Q: A phenylalanine juts from a helix beside a stretch of leucines on our target, a CBS domain-containing protein from Gammaproteobacteria. A 94-residue minibinder is designed to cover it.

The target: MRVGEFCNREVVMMPSDESVKVAAELMRSKHVGDIVLVEERHGKRIPVGIISDRDLVVEVMVPGLIPKDLAASDIVTRSLLVIHENDSMFDALYLMREKAIRRLPVVDSENTLVGIITLDDITDLLAEMLGNVADVVERQRELEIRHRP

The starting binder: GQSIADVFEKHGVSLEDAVSALRKEAKRLGSKRFSRLADRLKEKGGKNNKHAELIVALLMVFMIYGKDGAFDDDPDAIKKMEKIADLMVIVIDN

Computed backbone of the complex, before any changes:
Amino acid sequence: MRVGEFCNREVVMMPSDESVKVAAELMRSKHVGDIVLVEERHGKRIPVGIISDRDLVVEVMVPGLIPKDLAASDIVTRSLLVIHENDSMFDALYLMREKAIRRLPVVDSENTLVGIITLDDITDLLAEMLGNVADVVERQRELEIRHRP
Amino acid sequence: GQSIADVFEKHGVSLEDAVSALRKEAKRLGSKRFSRLADRLKEKGGKNNKHAELIVALLMVFMIYGKDGAFDDDPDAIKKMEKIADLMVIVIDN
């Protein structure tokens, strides 16, 4: 199953050059802990970072910086990790495990933002599939028991 | 055919690491369900299973949660993963 087929296409995002204050306001109003930072190139949104509520505490509040005076890009210190829409679920799990992350922006072949996937979304999908398989297995066993001499 | 162990090796994770992670969390959390899954994996993880990829994907999810401390005494997360463990045992046994 490919990541693009099950990713969440409703991504909370903002321009990377927008202020940290706007990021905080968006986190509050959208009830999210992370915002995808984008740059617009040729009419397409390119993900360039993620800013989290933890980033606001560690990089803004603790140093005593003023949120409205900082661009979100000013406090992002890591290269963004993304997953391509044609990559497999295993590719996503491998990357999440190796990099100790639980969410990945999903991009197309031109690095344009398509959606976002999270460990919770993958877990829910796999659990549903497992439940369906287990139901089939249990039904088959019930039929075998009824047909025993 | 391929076993659960075969699929684990394709993805750079060992069956023994998954069993060890389950037993560590089973002891820490007092979970008989995680312990049972660990035992069944050790017993049957080398046998062909047509659902091996699904089982391995969910065990990788378990190992991510266990590594990051997501089982920080969150009863809802523990219950969810215990239910998944029971389903895995059903599929592994058959």

What is the evidence here?

A: Structures and outcomes alike come from computer predictions, not measurements. Substitutions are always in the binder, and the residues they contact are the target's.

Q: The binder's His11 rests on Phe90, and its Met88 on Leu130. Would H11M/M88Y be a step backward?

A: Yes, predicted binding worsens sharply. No reliable bound arrangement emerges, so contacts cannot explain the loss.

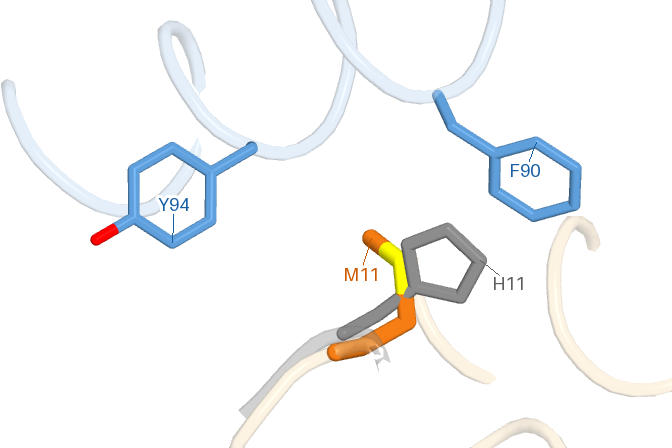
H11M near Phe90 and Tyr94, with the old side chain gray, the new one orange and target residues blue. In every panel, a dashed line is a polar contact in that particular model; the text goes by what most predictions agree on, which may be fewer bonds.

Q: H11Q/L87F changes that histidine and helix 5's Leu87, which touches Leu130. Is this mutant stronger or weaker?

A: Neither, it is modelled about on par with the start. Gln11 keeps Phe90, and Phe87 adds Gly131 and Ala134, without evident benefit.

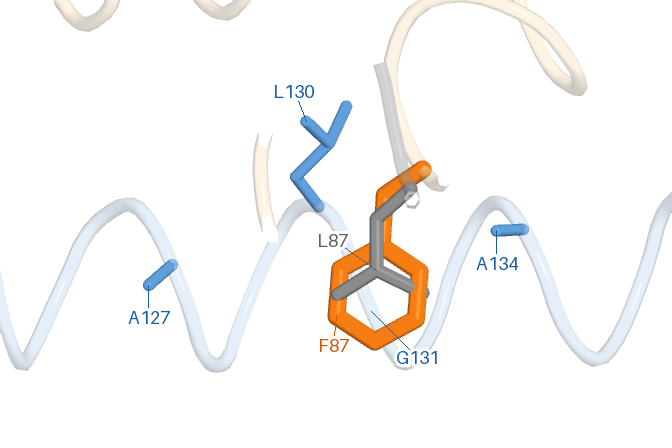
L87F with Ala127, Leu130, Gly131 and Ala134.

Q: Ala57, in helix 4, touches Phe90 and Leu126. Does A57L/L87Y lose or gain affinity?

A: It gains predicted affinity and becomes the working design. Leu57 also reaches Met1, Met89 and Leu93, probably filling a hydrophobic hollow that alanine leaves open. Tyr87 touches the same residues as Phe87, which hints that leucine matters more, though neither substitution is isolated.

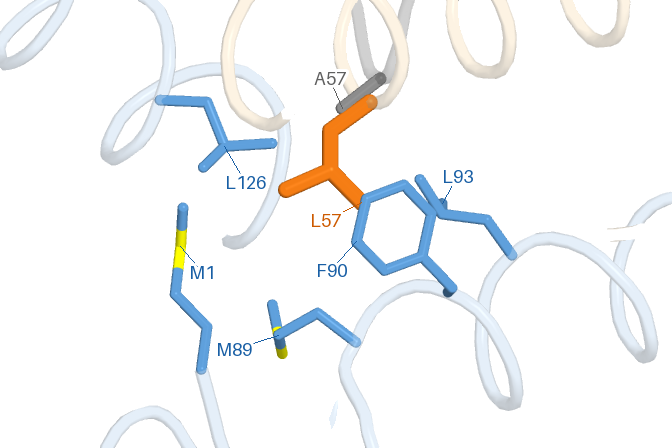
A57L among Met1, Met89, Phe90, Leu93 and Leu126.

Q: L57A/I64Q takes that leucine back and replaces Ile64, which lies against Leu93, Arg97 and Leu119. Is that a setback?

A: Yes, a large one in the prediction. Ala57 holds only Phe90, Gln64 merely grazes the target, and several other binder residues lose Phe90. Hydrophobic packing apparently thins at both positions.

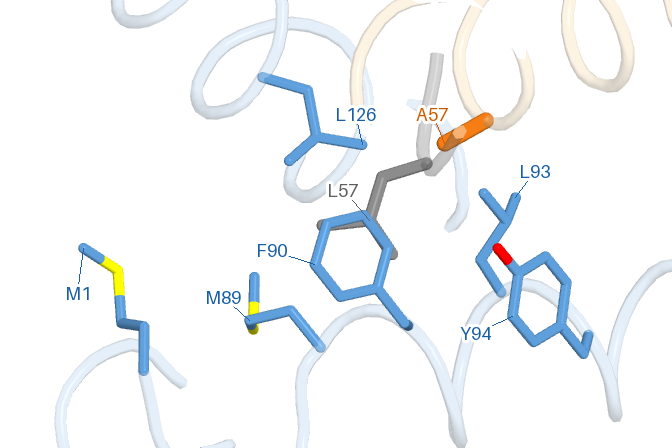
L57A with Met1, Met89, Phe90, Leu93 and Leu126.

Q: Leu54 sits against Leu126, Met129 and Leu130. Is L54R/I64L stronger or weaker than the working design?

A: Much weaker, as modelled. Arg54 trades Leu130 for Met1, and Leu64 loses Leu93. Burying a charge among nonpolar side chains may be costly, as may reshaping position 64.

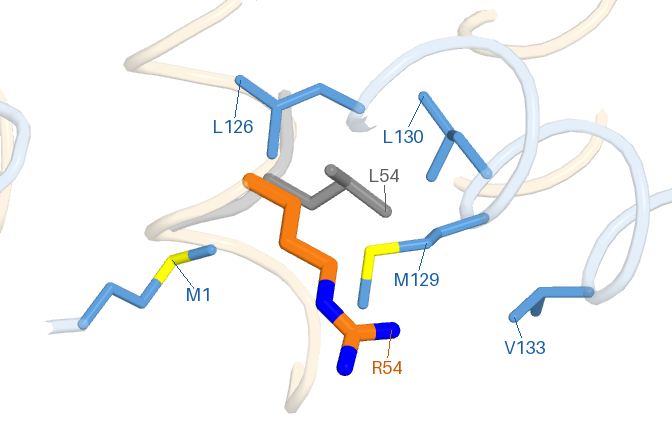
L54R with Met1, Leu126, Met129 and Leu130.

Q: In helix 4, Met63 brushes Arg97 and Asp68 forms a salt bridge with Arg102. Does M63Y/D68E lose or gain affinity?

A: It is predicted to lose. Tyr63 hydrogen-bonds to Arg97, but the longer Glu68 drops the bridge despite keeping the charge. Either substitution could be responsible.

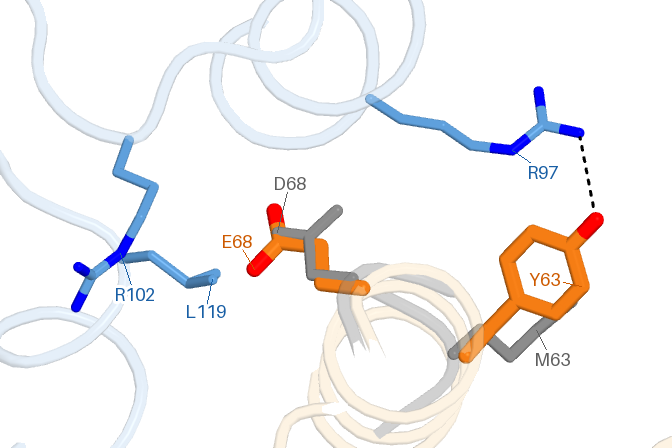
M63Y/D68E with Arg97, Arg102 and Leu119.

Q: L57D/K67I alters the leucine in the hollow and Lys67, which skims Arg97. Would that be a step backward?

A: Yes, computed binding falls steeply. Asp57 pairs with Arg97 and keeps only Leu93 of its hydrophobic partners, while Ile67 makes no lasting contact. A salt bridge seems poor compensation for vacating the hollow.

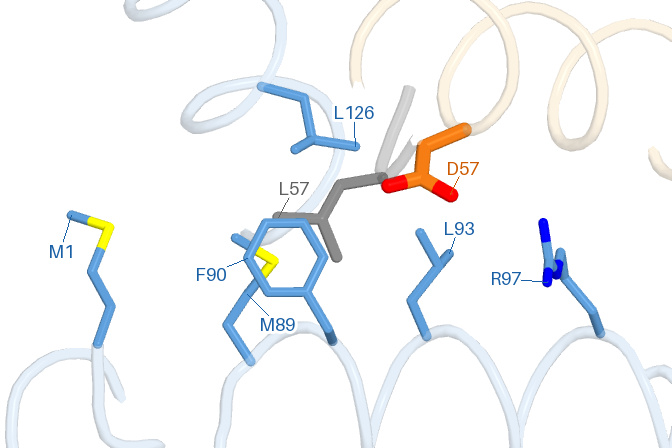
L57D with Met1, Phe90, Leu93, Arg97 and Leu126.

Q: Val61 meets Leu93, Leu119 and Thr123; Tyr87 covers Leu130, Gly131 and Ala134. Is V61H/Y87H stronger or weaker?

A: Far weaker, by prediction. Both histidines keep those partners, and His61 adds a hydrogen bond to Thr123, so the contacts don't explain it. Polar rings may suit these largely nonpolar surroundings poorly.

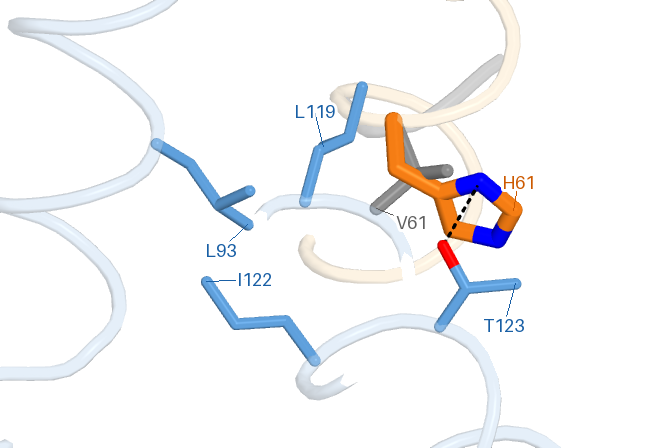
V61H with Leu93, Leu119, Ile122 and Thr123.

Q: H11E/I64D puts acids against Phe90 and at the isoleucine spanning Leu93, Arg97 and Leu119. Does affinity fall or rise?

A: Predicted affinity falls a long way. Glu11 still touches Phe90, while Asp64 bridges to Arg97 but abandons both leucines. Again, charge pairing seems not to replace packing.

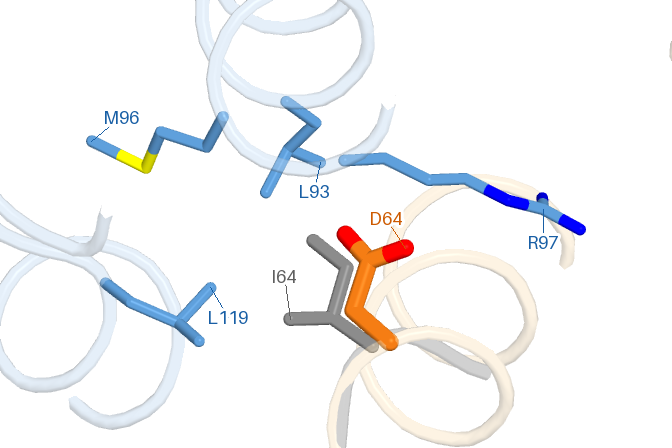
I64D with Leu93, Met96, Arg97 and Leu119.

Q: D68S/I84L changes Arg102's partner and helix 5's Ile84, which touches Ala127. Is that a step backward?

A: No, more like standing still in the prediction. Ser68 gives up the bridge and Leu84 adds Leu130. Either the bridge is dispensable or the effects cancel.

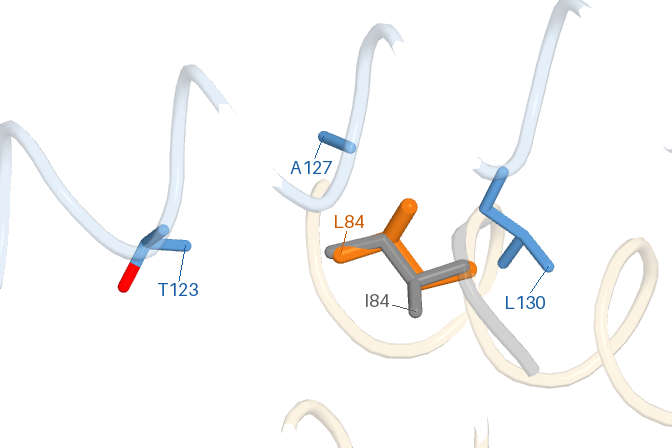
I84L with Thr123, Ala127 and Leu130.

Q: L54F/I90R replaces the leucine on Leu130 and the binder's Ile90, which contacts Ala134, Val137 and Glu138. Stronger or weaker?

A: Weaker, as computed. Phe54, like Arg54, swaps Leu130 for Met1, so shape may matter there as well as charge. Arg90 bridges to Asp135 but leaves Val137 and Glu138.

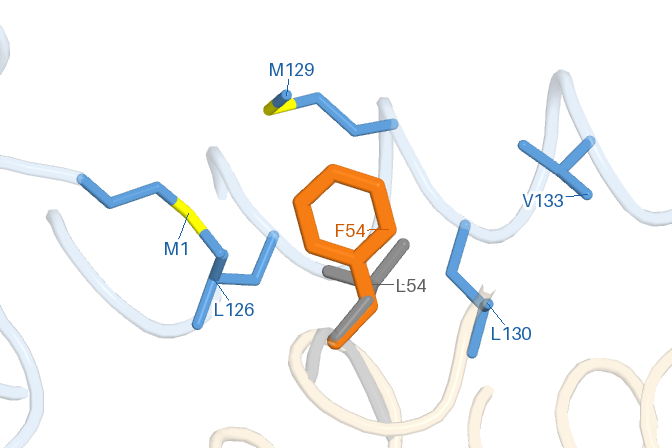
L54F with Met1, Leu126, Met129 and Leu130.

Q: His51, in a loop, touches Val133; Tyr65 lies on Leu119 and hydrogen-bonds to Asp120. Does H51V/Y65M lose or gain affinity?

A: Neither is predicted. Val51 keeps Val133, while Met65 hardly reaches Leu119 and loses the hydrogen bond, suggesting that the tyrosine is replaceable.

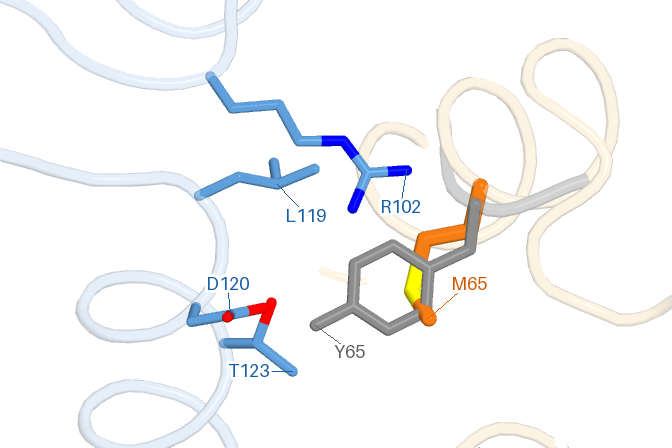
Y65M with Arg102, Leu119, Asp120 and Thr123.

Q: I64Q/K80G revisits the isoleucine and removes helix 5's Lys80, which bridges to Asp124. Would that set the binder back?

A: Yes, modelled binding worsens. Gln64 loses Leu93, and Gly80 has no stable contact. Glycine may also loosen the helix, so both substitutions are suspects.

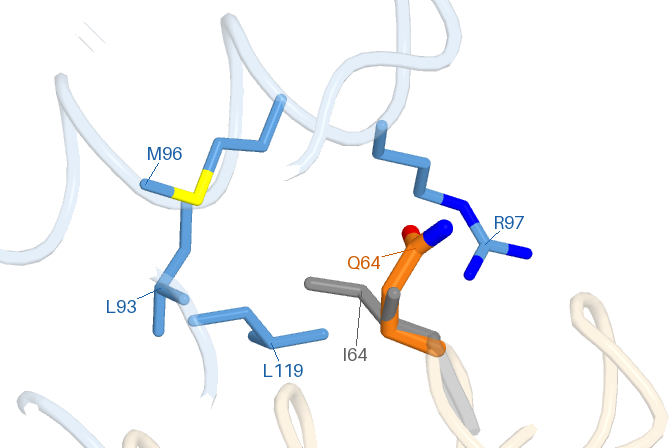
I64Q with Leu93, Met96, Arg97 and Leu119.

Q: H51L/D68Y changes the residues facing Val133 and Arg102. Is this mutant stronger or weaker?

A: Much weaker in the prediction. The binder shifts position, and neither new residue keeps hold of the target. Since serine is tolerated at 68 in an earlier mutant, tyrosine's bulk or the leucine is likelier at fault than the missing charge.

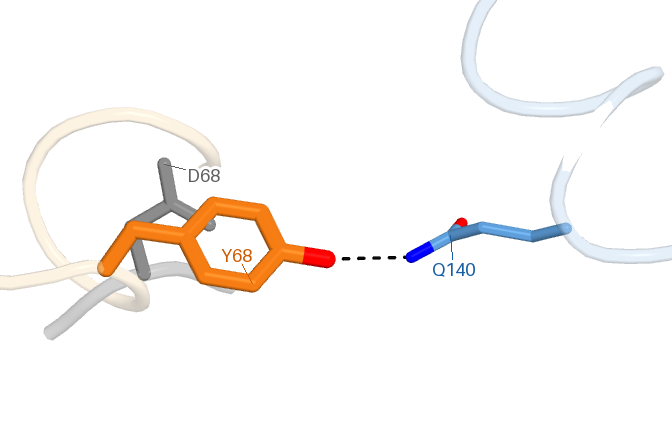
D68Y near Gln140, with the old binder overlaid on the new pose.

Q: Y65E/K67E replaces the tyrosine bonded to Asp120 and the lysine beside Arg97. Does it lose or gain affinity?

A: It gains predicted affinity and becomes the working design. Glu65 bridges to Arg102 and retains Leu119, despite lying near the like-charged Asp120, while Glu67 bridges to Arg97. Together they plausibly complement the arginines without disturbing the hydrophobic core.

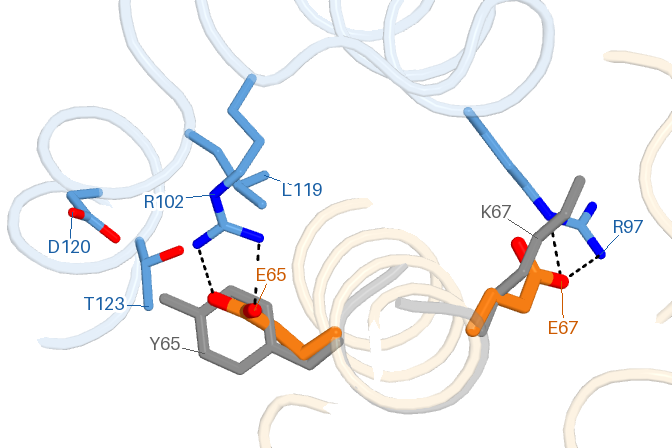
Y65E/K67E with Arg97, Arg102, Leu119 and Asp120.

Q: L57M/M60Q alters the leucine in the hollow and Met60, which covers Phe90, Leu93 and Tyr94. Is that a step backward?

A: No, predicted binding stays about level. Met57 keeps every partner except Met89, and Gln60 only Leu93. Methionine seems to fill the hollow adequately.

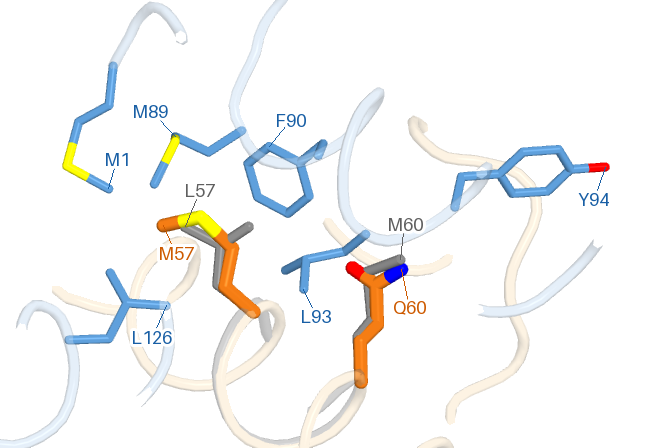
L57M/M60Q with Met1, Met89, Phe90, Leu93, Tyr94 and Leu126.

Q: E67M/K80E changes the residues bridging to Arg97 and Asp124. Stronger or weaker?

A: Weaker, as modelled. Met67 still touches Arg97 but cannot pair with its charge, and Glu80 faces another acid in Asp124. Both changes probably spoil the charge match.

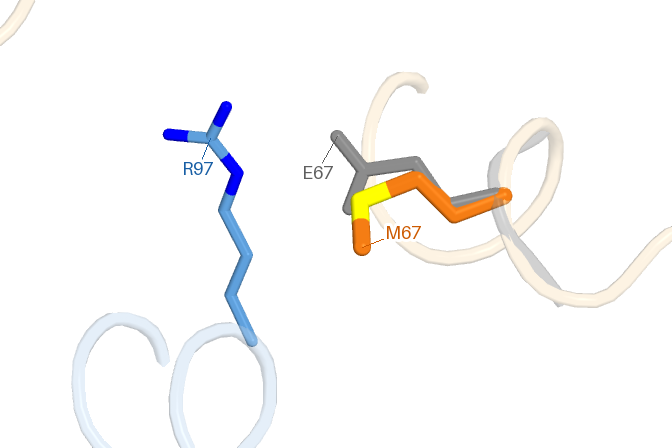
E67M beside Arg97.

Q: Which design is best overall?

A: The one carrying A57L/Y65E/K67E/L87Y, predicted to bind far better than the start, with a confidently modelled interface.

Its sequence: GQSIADVFEKHGVSLEDAVSALRKEAKRLGSKRFSRLADRLKEKGGKNNKHAELIVLLLMVFMIEGEDGAFDDDPDAIKKMEKIADYMVIVIDN

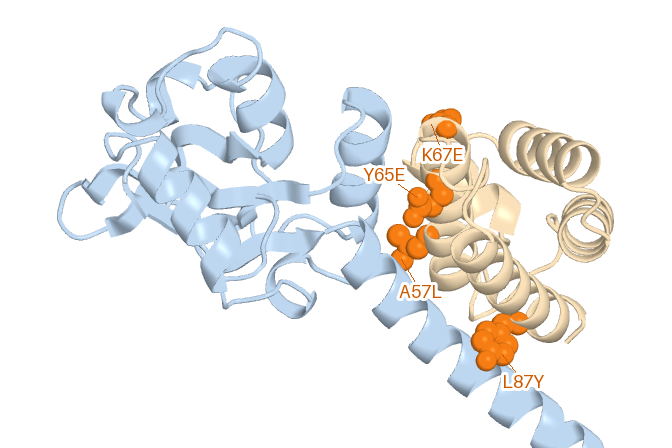
The final complex, target pale blue and binder pale orange, with substituted side chains as orange spheres.

Q: What does this target want from a binder?

A: The predictions favor a hydrophobic core on helix 4: leucine or methionine at 57, in the hollow between the target's Phe90, Leu93 and Leu126, flanked by the binder's Leu54, Val61 and Ile64. Helix 5 extends the nonpolar cover over the target's Leu130 and Ala134, with room for an aromatic ring at 87. At the rim, they favor glutamates at 65 and 67 facing the target's Arg102 and Arg97, and lysine at 80 facing Asp124.

They disfavor charged or polar residues at 54, 57, 61 and 64, even with a new salt bridge or hydrogen bond, along with large rings at 54 or 68 and an acid at 80. Because every mutant carries paired substitutions, these single-position preferences remain inferences.